The surface this binder covers, on a dinitrogenase iron-molybdenum cofactor biosynthesis protein from Selenomonas sp., consists of one face of a long helix, a neighbouring strand and part of a shorter helix. The binder is a nanobody (VHH) of 116 residues. All structures and binding effects described here come from computation, and none has been measured.

Target sequence: MCMSYRIAAASSDGVQIDRHFGHAETFSIFEVEENGQGPALKARRAVSPPCQHGSHDAQAMQAVTAALADCRYVLAEAIGGGAAAALRARGITPLETEDTMPVAQAVQQVLVYERRQHLHRRQG

Starting nanobody: EVQLVESGGGLVQAGGSLGLSCSASGLIGGIYLTGWYRQAPGKQREFVARILSSGLKLYADTVKGRFTISRDNAKNTVYLQMNSLKPEDTAVYYCSSEDYSLNDYWGQGTLVTVSS

Predicted complex (target, then binder):
Amino acid sequence: MCMSYRIAAASSDGVQIDRHFGHAETFSIFEVEENGQGPALKARRAVSPPCQHGSHDAQAMQAVTAALADCRYVLAEAIGGGAAAALRARGITPLETEDTMPVAQAVQQVLVYERRQHLHRRQG
Amino acid sequence: EVQLVESGGGLVQAGGSLGLSCSASGLIGGIYLTGWYRQAPGKQREFVARILSSGLKLYADTVKGRFTISRDNAKNTVYLQMNSLKPEDTAVYYCSSEDYSLNDYWGQGTLVTVSS
Repeated sequence: MCMSYRIAAASSDGVQIDRHFGHAETFSIFEVEENGQGPALKARRAVSPPCQHGSHDAQAMQAVTAALADCRYVLAEAIGGGAAAALRARGITPLETEDTMPVAQAVQQVLVYERRQHLHRRQG
Repeated sequence: EVQLVESGGGLVQAGGSLGLSCSASGLIGGIYLTGWYRQAPGKQREFVARILSSGLKLYADTVKGRFTISRDNAKNTVYLQMNSLKPEDTAVYYCSSEDYSLNDYWGQGTLVTVSS
């Protein structure tokens, strides 16, 4: 299979999306094949949170977004405007939860969302 | 068939706030996302915000931090709370929904004018 994409979920325990992007220390990385195979947990990826020393540590933000550059989606409880812009600049779609949300539920909804966005791109 | 009706548009001063509503009726059980789009005079329609049936939310960079999308499932209504409004937010705002059968539904739009 040559077509796949990845989803990063900000999660301290691998079960719940429970962190703001700026304070997340670990992301669960899922791989999804666009032919319907997946999601498969590939890794829990450690990062240094970009907001350790204040609101404008641009180098730390670039390091985290680069560490997730293989992902098409990033899920977190909240994603600040600066972080969202940095993710989108790398072609990564930021998605926020309404509250703490099970990772499995959120990832499944992304699968539905991505499939429909893929069909839209092919048709138009 | 799904019918969407926007409300809440109007005239507001820069820096102010305005809340939009999108009420859905008809065969709404298959809707998996609802979103807001806007079209300023002379410009292409642009994405503003989306909410998926799970509650996942997505925002355009130009509104992130100022606008909040939310919903009330009991009323089949999706909201867009717009804060810190700027003149460049002036546009006709459209509500749109997609269902699992690949159908798209659009409202008629509501005008938001932000004066300086």

Residues are numbered sequentially along each chain, without an antibody numbering scheme. At the start, the nanobody's CDR1 and CDR3 loops meet target V112, Y113 and R116 on the long helix. CDR2 lies between that helix and the strand around target E96, while framework residues D61 and K64 form salt bridges with target R88 and E96. Each step changes the nanobody and is compared with the parent sequence, meaning the best design so far.

Step 1 makes S54A+Y100R, and predicted binding is greatly reduced. No reliable pose emerges, so only the old contacts can guide us. In CDR2, alanine lacks the hydroxyl that S54 offers target Q109. In CDR3, Y100 rests on target V112 and its backbone bonds to R116, so an arginine here may bring like charges together.

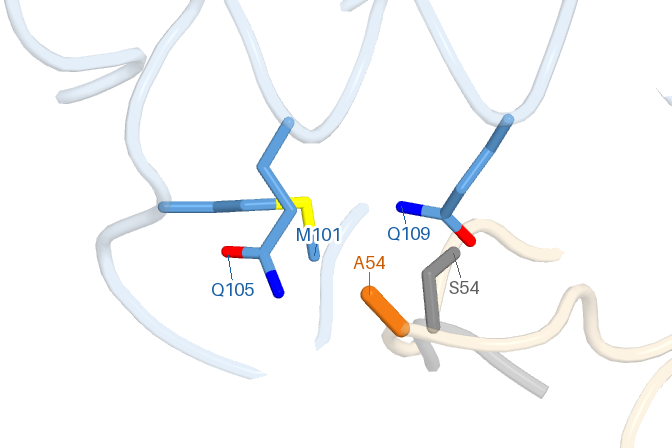
S54A near target M101, Q105 and Q109, with the old side chain gray, the new one orange and target residues blue. Each close-up shows one of several predicted models, with close polar atoms joined by dashes; the discussion ignores those that don't recur across predictions.

Step 2, L52D+L56M, sharply reduces predicted binding and leaves the pose uncertain. In the parent sequence, these CDR2 leucines lie against the target: L52 on Q109 and Y113, and L56 on T97, M101, A106 and Q109. Burying an aspartate is probably costly, and flexible methionine may fit less well than branched leucine.

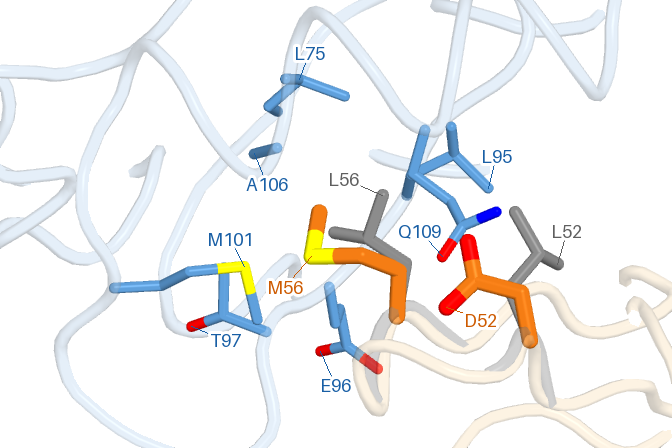
L52D+L56M laid onto the parent's pose, near target L95, M101, A106 and Q109.

Step 3 tries L33K+L52I. Predicted binding is much reduced, with no dependable placement of the nanobody. Both leucines, in CDR1 and CDR2, touch the ring of target Y113. Lysine adds charge to that nonpolar contact, and isoleucine branches closer to the backbone; either could disturb it.

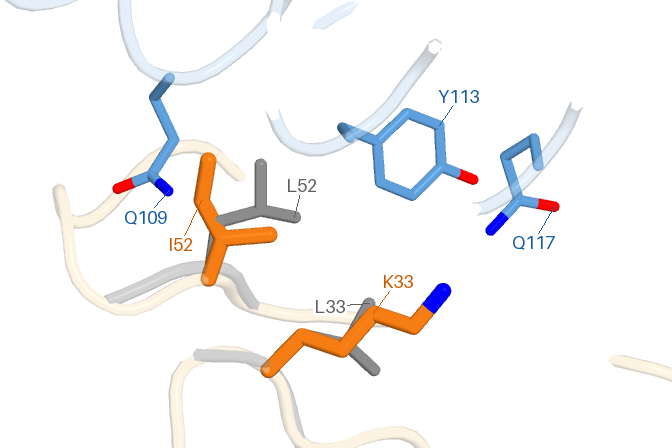
L33K+L52I superimposed on the parent's pose, beside target Q109, Y113 and Q117.

Step 4 combines Y32G+L52F+K57T+N103D, and predicted binding is strongly reduced. The complex is too uncertain to read. Glycine removes the CDR1 ring that covers target V112 and R116, a plausible cost. However, the changes also affect K57, which pairs with the target strand, L52 and the non-contacting N103, so the cause cannot be isolated.

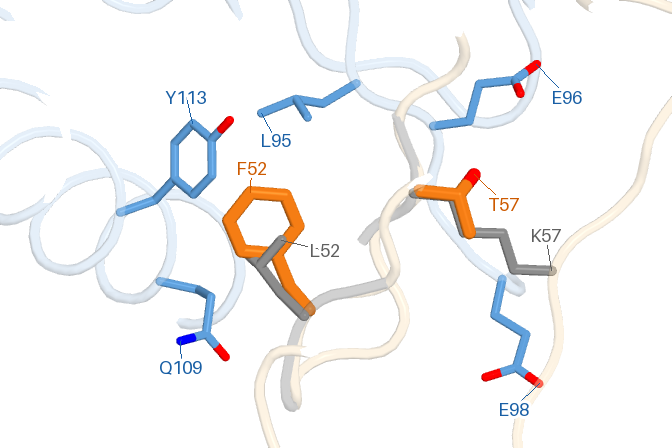
K57T and L52F on the parent's pose, near target E96, E98, Q109 and Y113.

In step 5, Y32D+Y100R, predicted binding is reduced by a wide margin, without a credible pose. Both tyrosines normally lean on target V112. Aspartate might seem a natural partner for nearby target R116, but neither charged replacement supplies a ring to cover the valine.

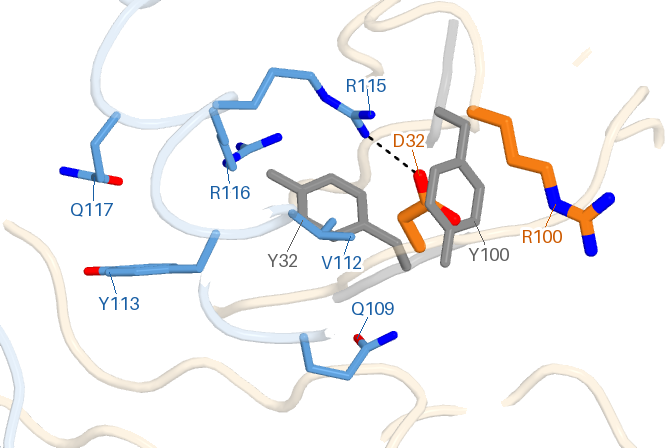
Y32D+Y100R with target V112, Y113, R115 and R116.

Step 6 introduces L58H+Y100V, which greatly reduces predicted binding and yields no settled pose. Nanobody L58, in CDR2, sits against target T93 and L95, where histidine may fit poorly. Valine keeps position 100 nonpolar but may be too short to reach target V112.

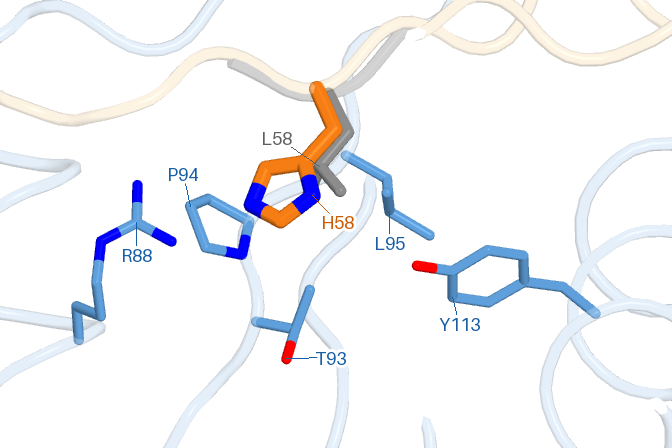
L58H near target R88, T93, P94 and L95.

With R50M+L58D+S101L+N103S in step 7, predicted binding is heavily reduced and the pose is unresolved. Methionine cannot reproduce the hydrogen bond from CDR2 residue R50 to target Y113, and aspartate puts a charge beside target L95. Nanobody S101 and N103 have little or no contact to lose. We cannot tell which change matters most.

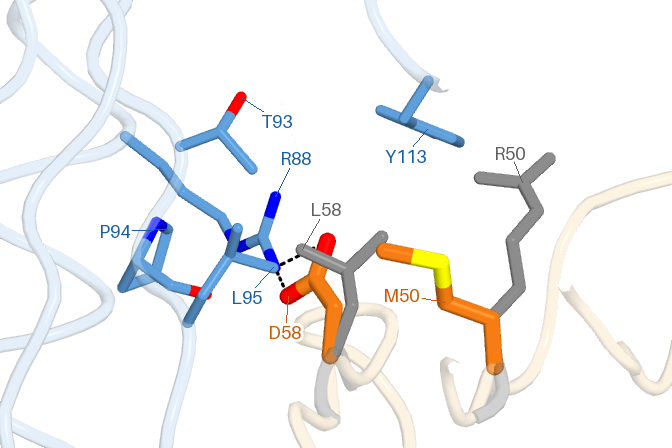
L58D and R50M near target R88, L95 and Y113.

Step 8 is L33R+G55S+L56Y+Y100N, and predicted binding is again far reduced. With no trustworthy pose, we can only list suspects. Arginine adds charge beside target Y113, and asparagine removes a ring from target V112. Serine and tyrosine both add bulk where CDR2 approaches target T97 and M101.

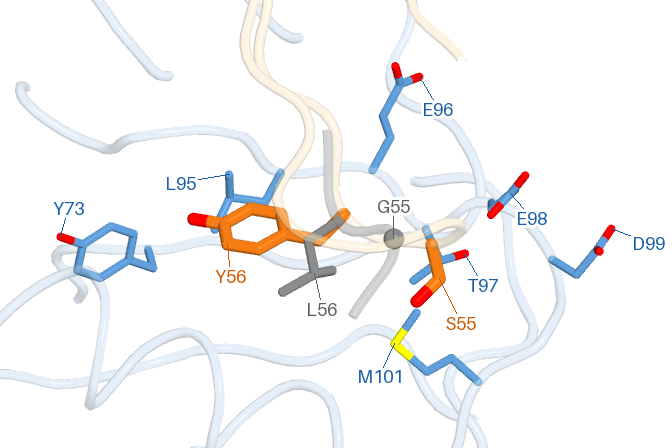
L56Y and G55S overlaid on the parent's pose, near target L95, E96, T97 and M101.

Step 9 makes K57I+L102G, and predicted binding is improved. Nanobody I57 keeps the backbone hydrogen bond to target E96 and now lies against E96 as well as target E98. Nanobody G55 gains a backbone bond to target E98, framework R71 touches that glutamate, and L58 reaches target Y113. Meanwhile, G102 in CDR3 gives up the leucine's packing on target R116 and L119.

Isoleucine favors extended backbones and may steady the strand pairing, although the two changes are not tested separately. This variant becomes the parent sequence.

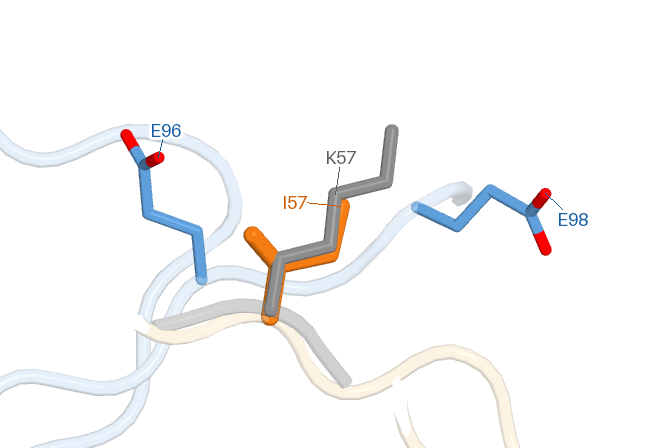
K57I beside target E96 and E98.

Step 10, Y32L+L56S, gives greatly reduced predicted binding and no convincing pose. The parent's L56 nestles among target L95, T97, M101, A106 and Q109, a space that small, polar serine probably cannot fill. Leucine at 32 also removes the ring spanning target V112, Y113 and R116.

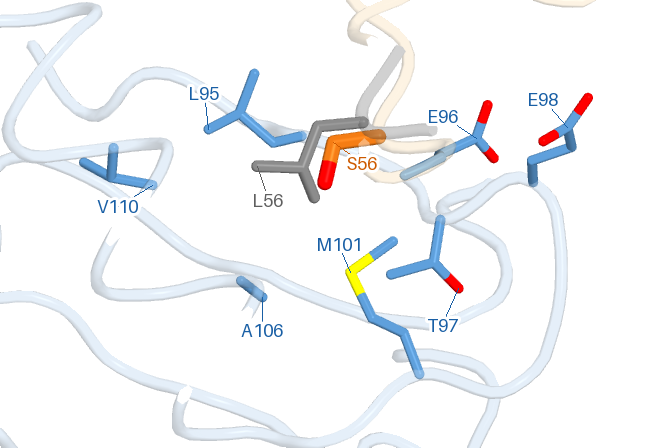
L56S placed on the parent's pose, among target L95, T97, M101, A106 and V110.

Step 11 brings Y32F+L52F+S54L+D104S, and predicted binding is essentially unchanged. F32 keeps the tyrosine's packing but loses its hydrogen bond to the backbone of target Y113. F52 touches target Y113 but no longer Q109, while L54 trades a side-chain hydrogen bond for packing on target Q105 and Q109. Position 104 stays out of contact.

Elsewhere, nanobody G55 gains a bond to target Q109, S53 loses one, and L58 leaves target Y113. Gains and losses appear to cancel, and the parent sequence stays.

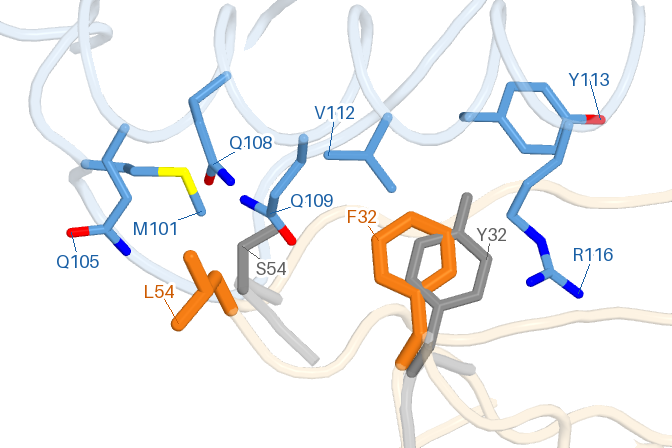
Y32F and S54L along target Q105, Q109, V112, Y113 and R116.

Step 12 tests G55P+D104E. Predicted binding is severely reduced, and the nanobody has no well-defined position. Its residue 104 makes no steady contact, which points toward proline as the likelier cause. Proline restricts the backbone and has no amide hydrogen, so it could disrupt the bond between nanobody G55 and target E98.

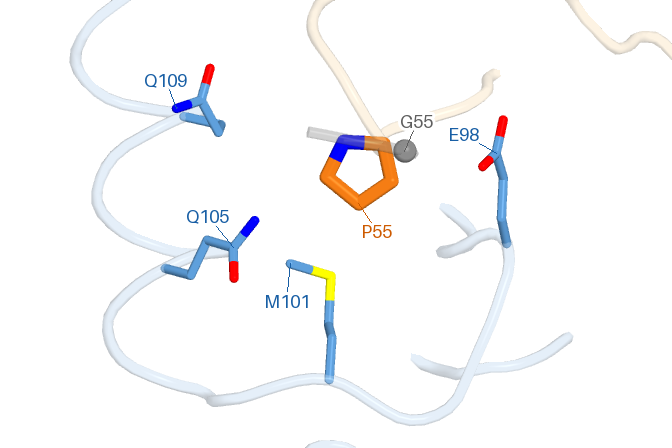
G55P near target E98, M101, Q105 and Q109.

For step 13, L52G+L56Q+L58Y+E98R, predicted binding is greatly reduced, with no usable pose. The three leucines touch a patch spanning target L95, Q109 and Y113; their replacements remove a side chain, add polarity and add bulk, respectively. The nanobody's own E98, in CDR3, forms a salt bridge with target R116, and arginine would presumably turn that attraction into repulsion.

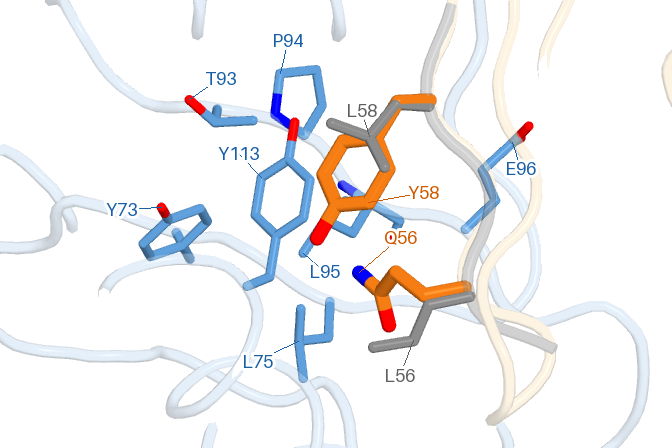
L56Q and L58Y mapped onto the parent's pose, near target L75, L95 and Y113.

Step 14 pairs L52F+L58D, and predicted binding is improved. F52 keeps the leucine's contacts with target Q109 and Y113. D58 lets go of Y113 but still touches target L95 and gains a salt bridge with target R88, a plausible source of the benefit. Both changes enter the parent sequence. Notice that each appears in an earlier, poorly scoring combination: a group's result is no verdict on each member.

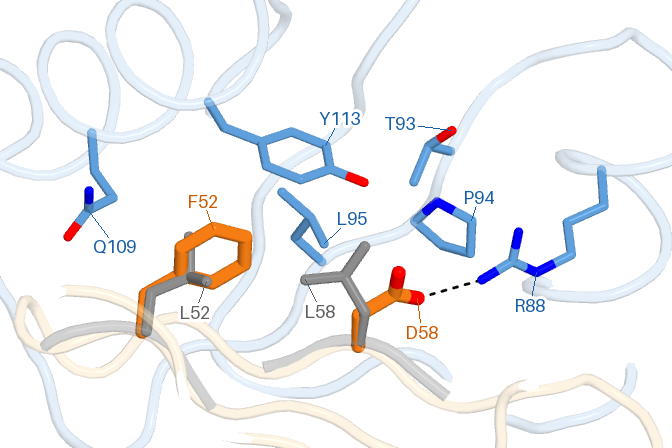
L52F+L58D with target R88, L95, Q109 and Y113.

Step 15, I28V+Y32F+L33Y+S54L, improves predicted binding. F32 now rests on target V112 and Y113 rather than V112 and R116, Y33 retains the contact with target Y113, and V28 makes no steady contact. L54 covers target Q105 and Q109 and keeps its backbone bond to Q109. Nanobody G55 gains a bond to that glutamine, while F52 loses its packing there and S53 its hydrogen bond.

More nonpolar coverage of the helix may help. Yet Y32F and S54L also appear in the neutral step 11, so the gain may depend on Y33, V28 or the surrounding sequence. All four changes are carried forward.

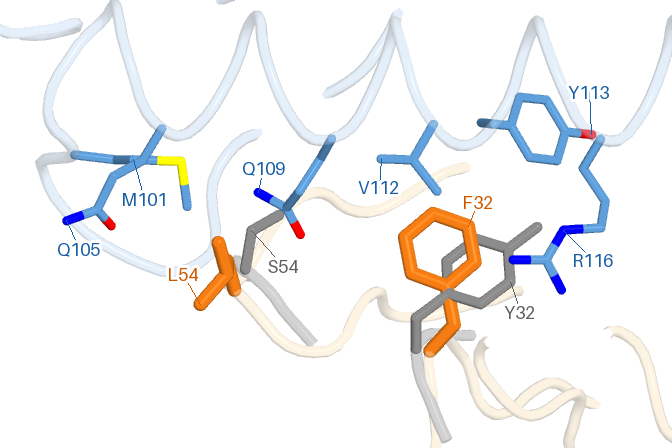
Y32F and S54L against target Q105, Q109, V112 and Y113.

In step 16, L54Y+G55Q, predicted binding is greatly reduced. Y54 holds on to target Q109 but loses Q105. Q55 touches target M101, but the glycine's backbone bonds to target E98 and Q109 disappear, as do the packing and salt bridge between nanobody R71 and target E98. This turn probably needs glycine's small size and flexibility.

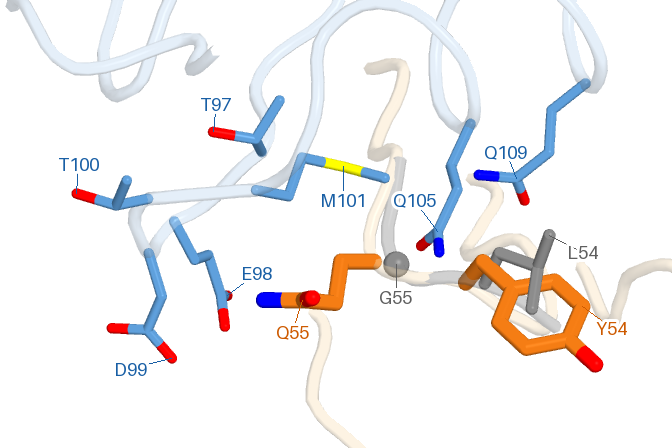
L54Y+G55Q near target E98, M101, Q105 and Q109.

Step 17 applies S53A+L54S+I57K+D58L, and predicted binding is reduced. Three of these restore starting residues, while position 53 only grazes the target either way. S54 regains its side-chain bond to target Q109 but leaves Q105, K57 stops packing on target E96, and L58 exchanges the R88 salt bridge for contact with target Y113.

Nanobody F32, F52 and L56 pick up contacts, while Y33 leaves target Y113 and G55 loses its bond to target Q109. The result supports L54, I57 and D58 as a group.

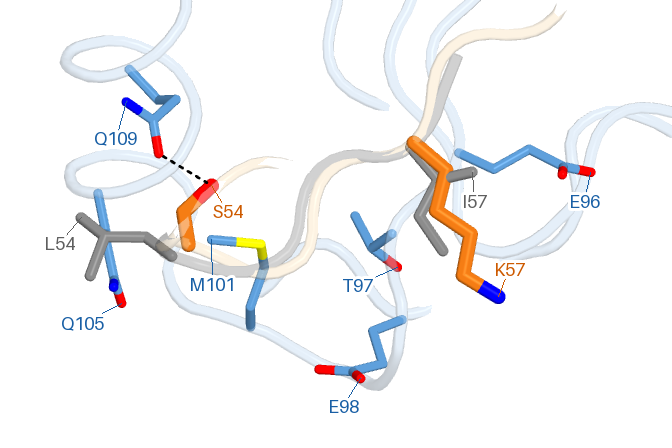
I57K and L54S near target E96, E98, Q105 and Q109.

Step 18 makes I51R+I57Y, and predicted binding is greatly reduced. In CDR2, R51 replaces packing on target E98 with a salt bridge, and Y57 keeps its strand contacts while adding target T97. Nanobody L56 and K64 also gain contacts. Against this, G55 loses its bond to target Q109, and D61 and R71 stop packing on target R88 and E98, respectively. The contacts do not readily explain so large a loss, though the bulkier residues may strain the loop.

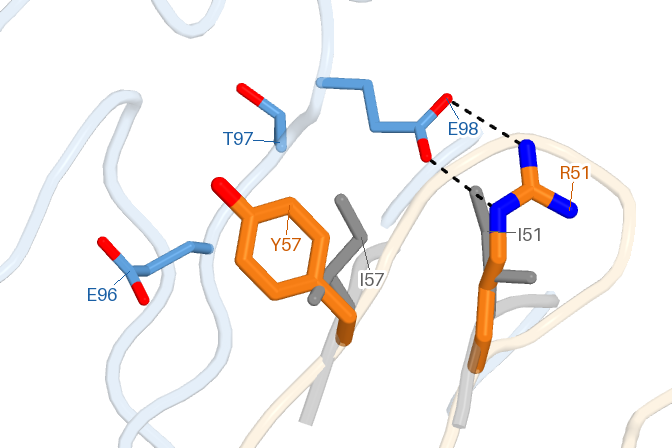
I51R+I57Y beside target E96, T97 and E98.

The best design overall comes from step 15 and carries I28V+Y32F+L33Y+L52F+S54L+K57I+L58D+L102G. Its predicted binding is greatly improved over the start, and its modelled interface is confident.

Final nanobody: EVQLVESGGGLVQAGGSLGLSCSASGLVGGIFYTGWYRQAPGKQREFVARIFSLGLIDYADTVKGRFTISRDNAKNTVYLQMNSLKPEDTAVYYCSSEDYSGNDYWGQGTLVTVSS

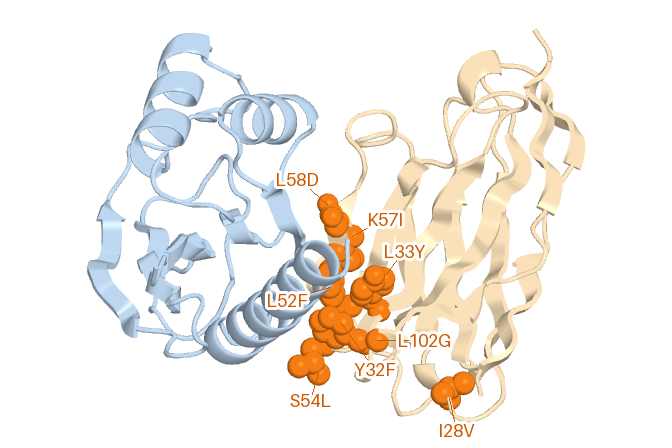
The final complex, with the target pale blue, the nanobody pale orange and side chains that differ from the start as orange spheres.

What does this target want from a binder? Along the long helix, the predictions favor aromatic residues at nanobody positions 32, 33 and 52 around target Y113, with R50 supplying a hydrogen bond, and leucine at 54 over target Q105 and Q109. Along the strand, they favor G55 and I57 pairing backbone to backbone with target E98 and E96, flanked by nonpolar I51 and L56. At the edges they favor complementary charges: nanobody D58 and D61 for target R88, K64 for target E96, R71 for target E98, and the nanobody's E98 for target R116.

The predictions argue against replacing nanobody G55, L56 or Y100, removing the ring at 32, or placing charge at 33, 51 or 52. Since every step combines changes, these preferences remain inferences, and an added salt bridge or contact does not by itself guarantee better predicted binding.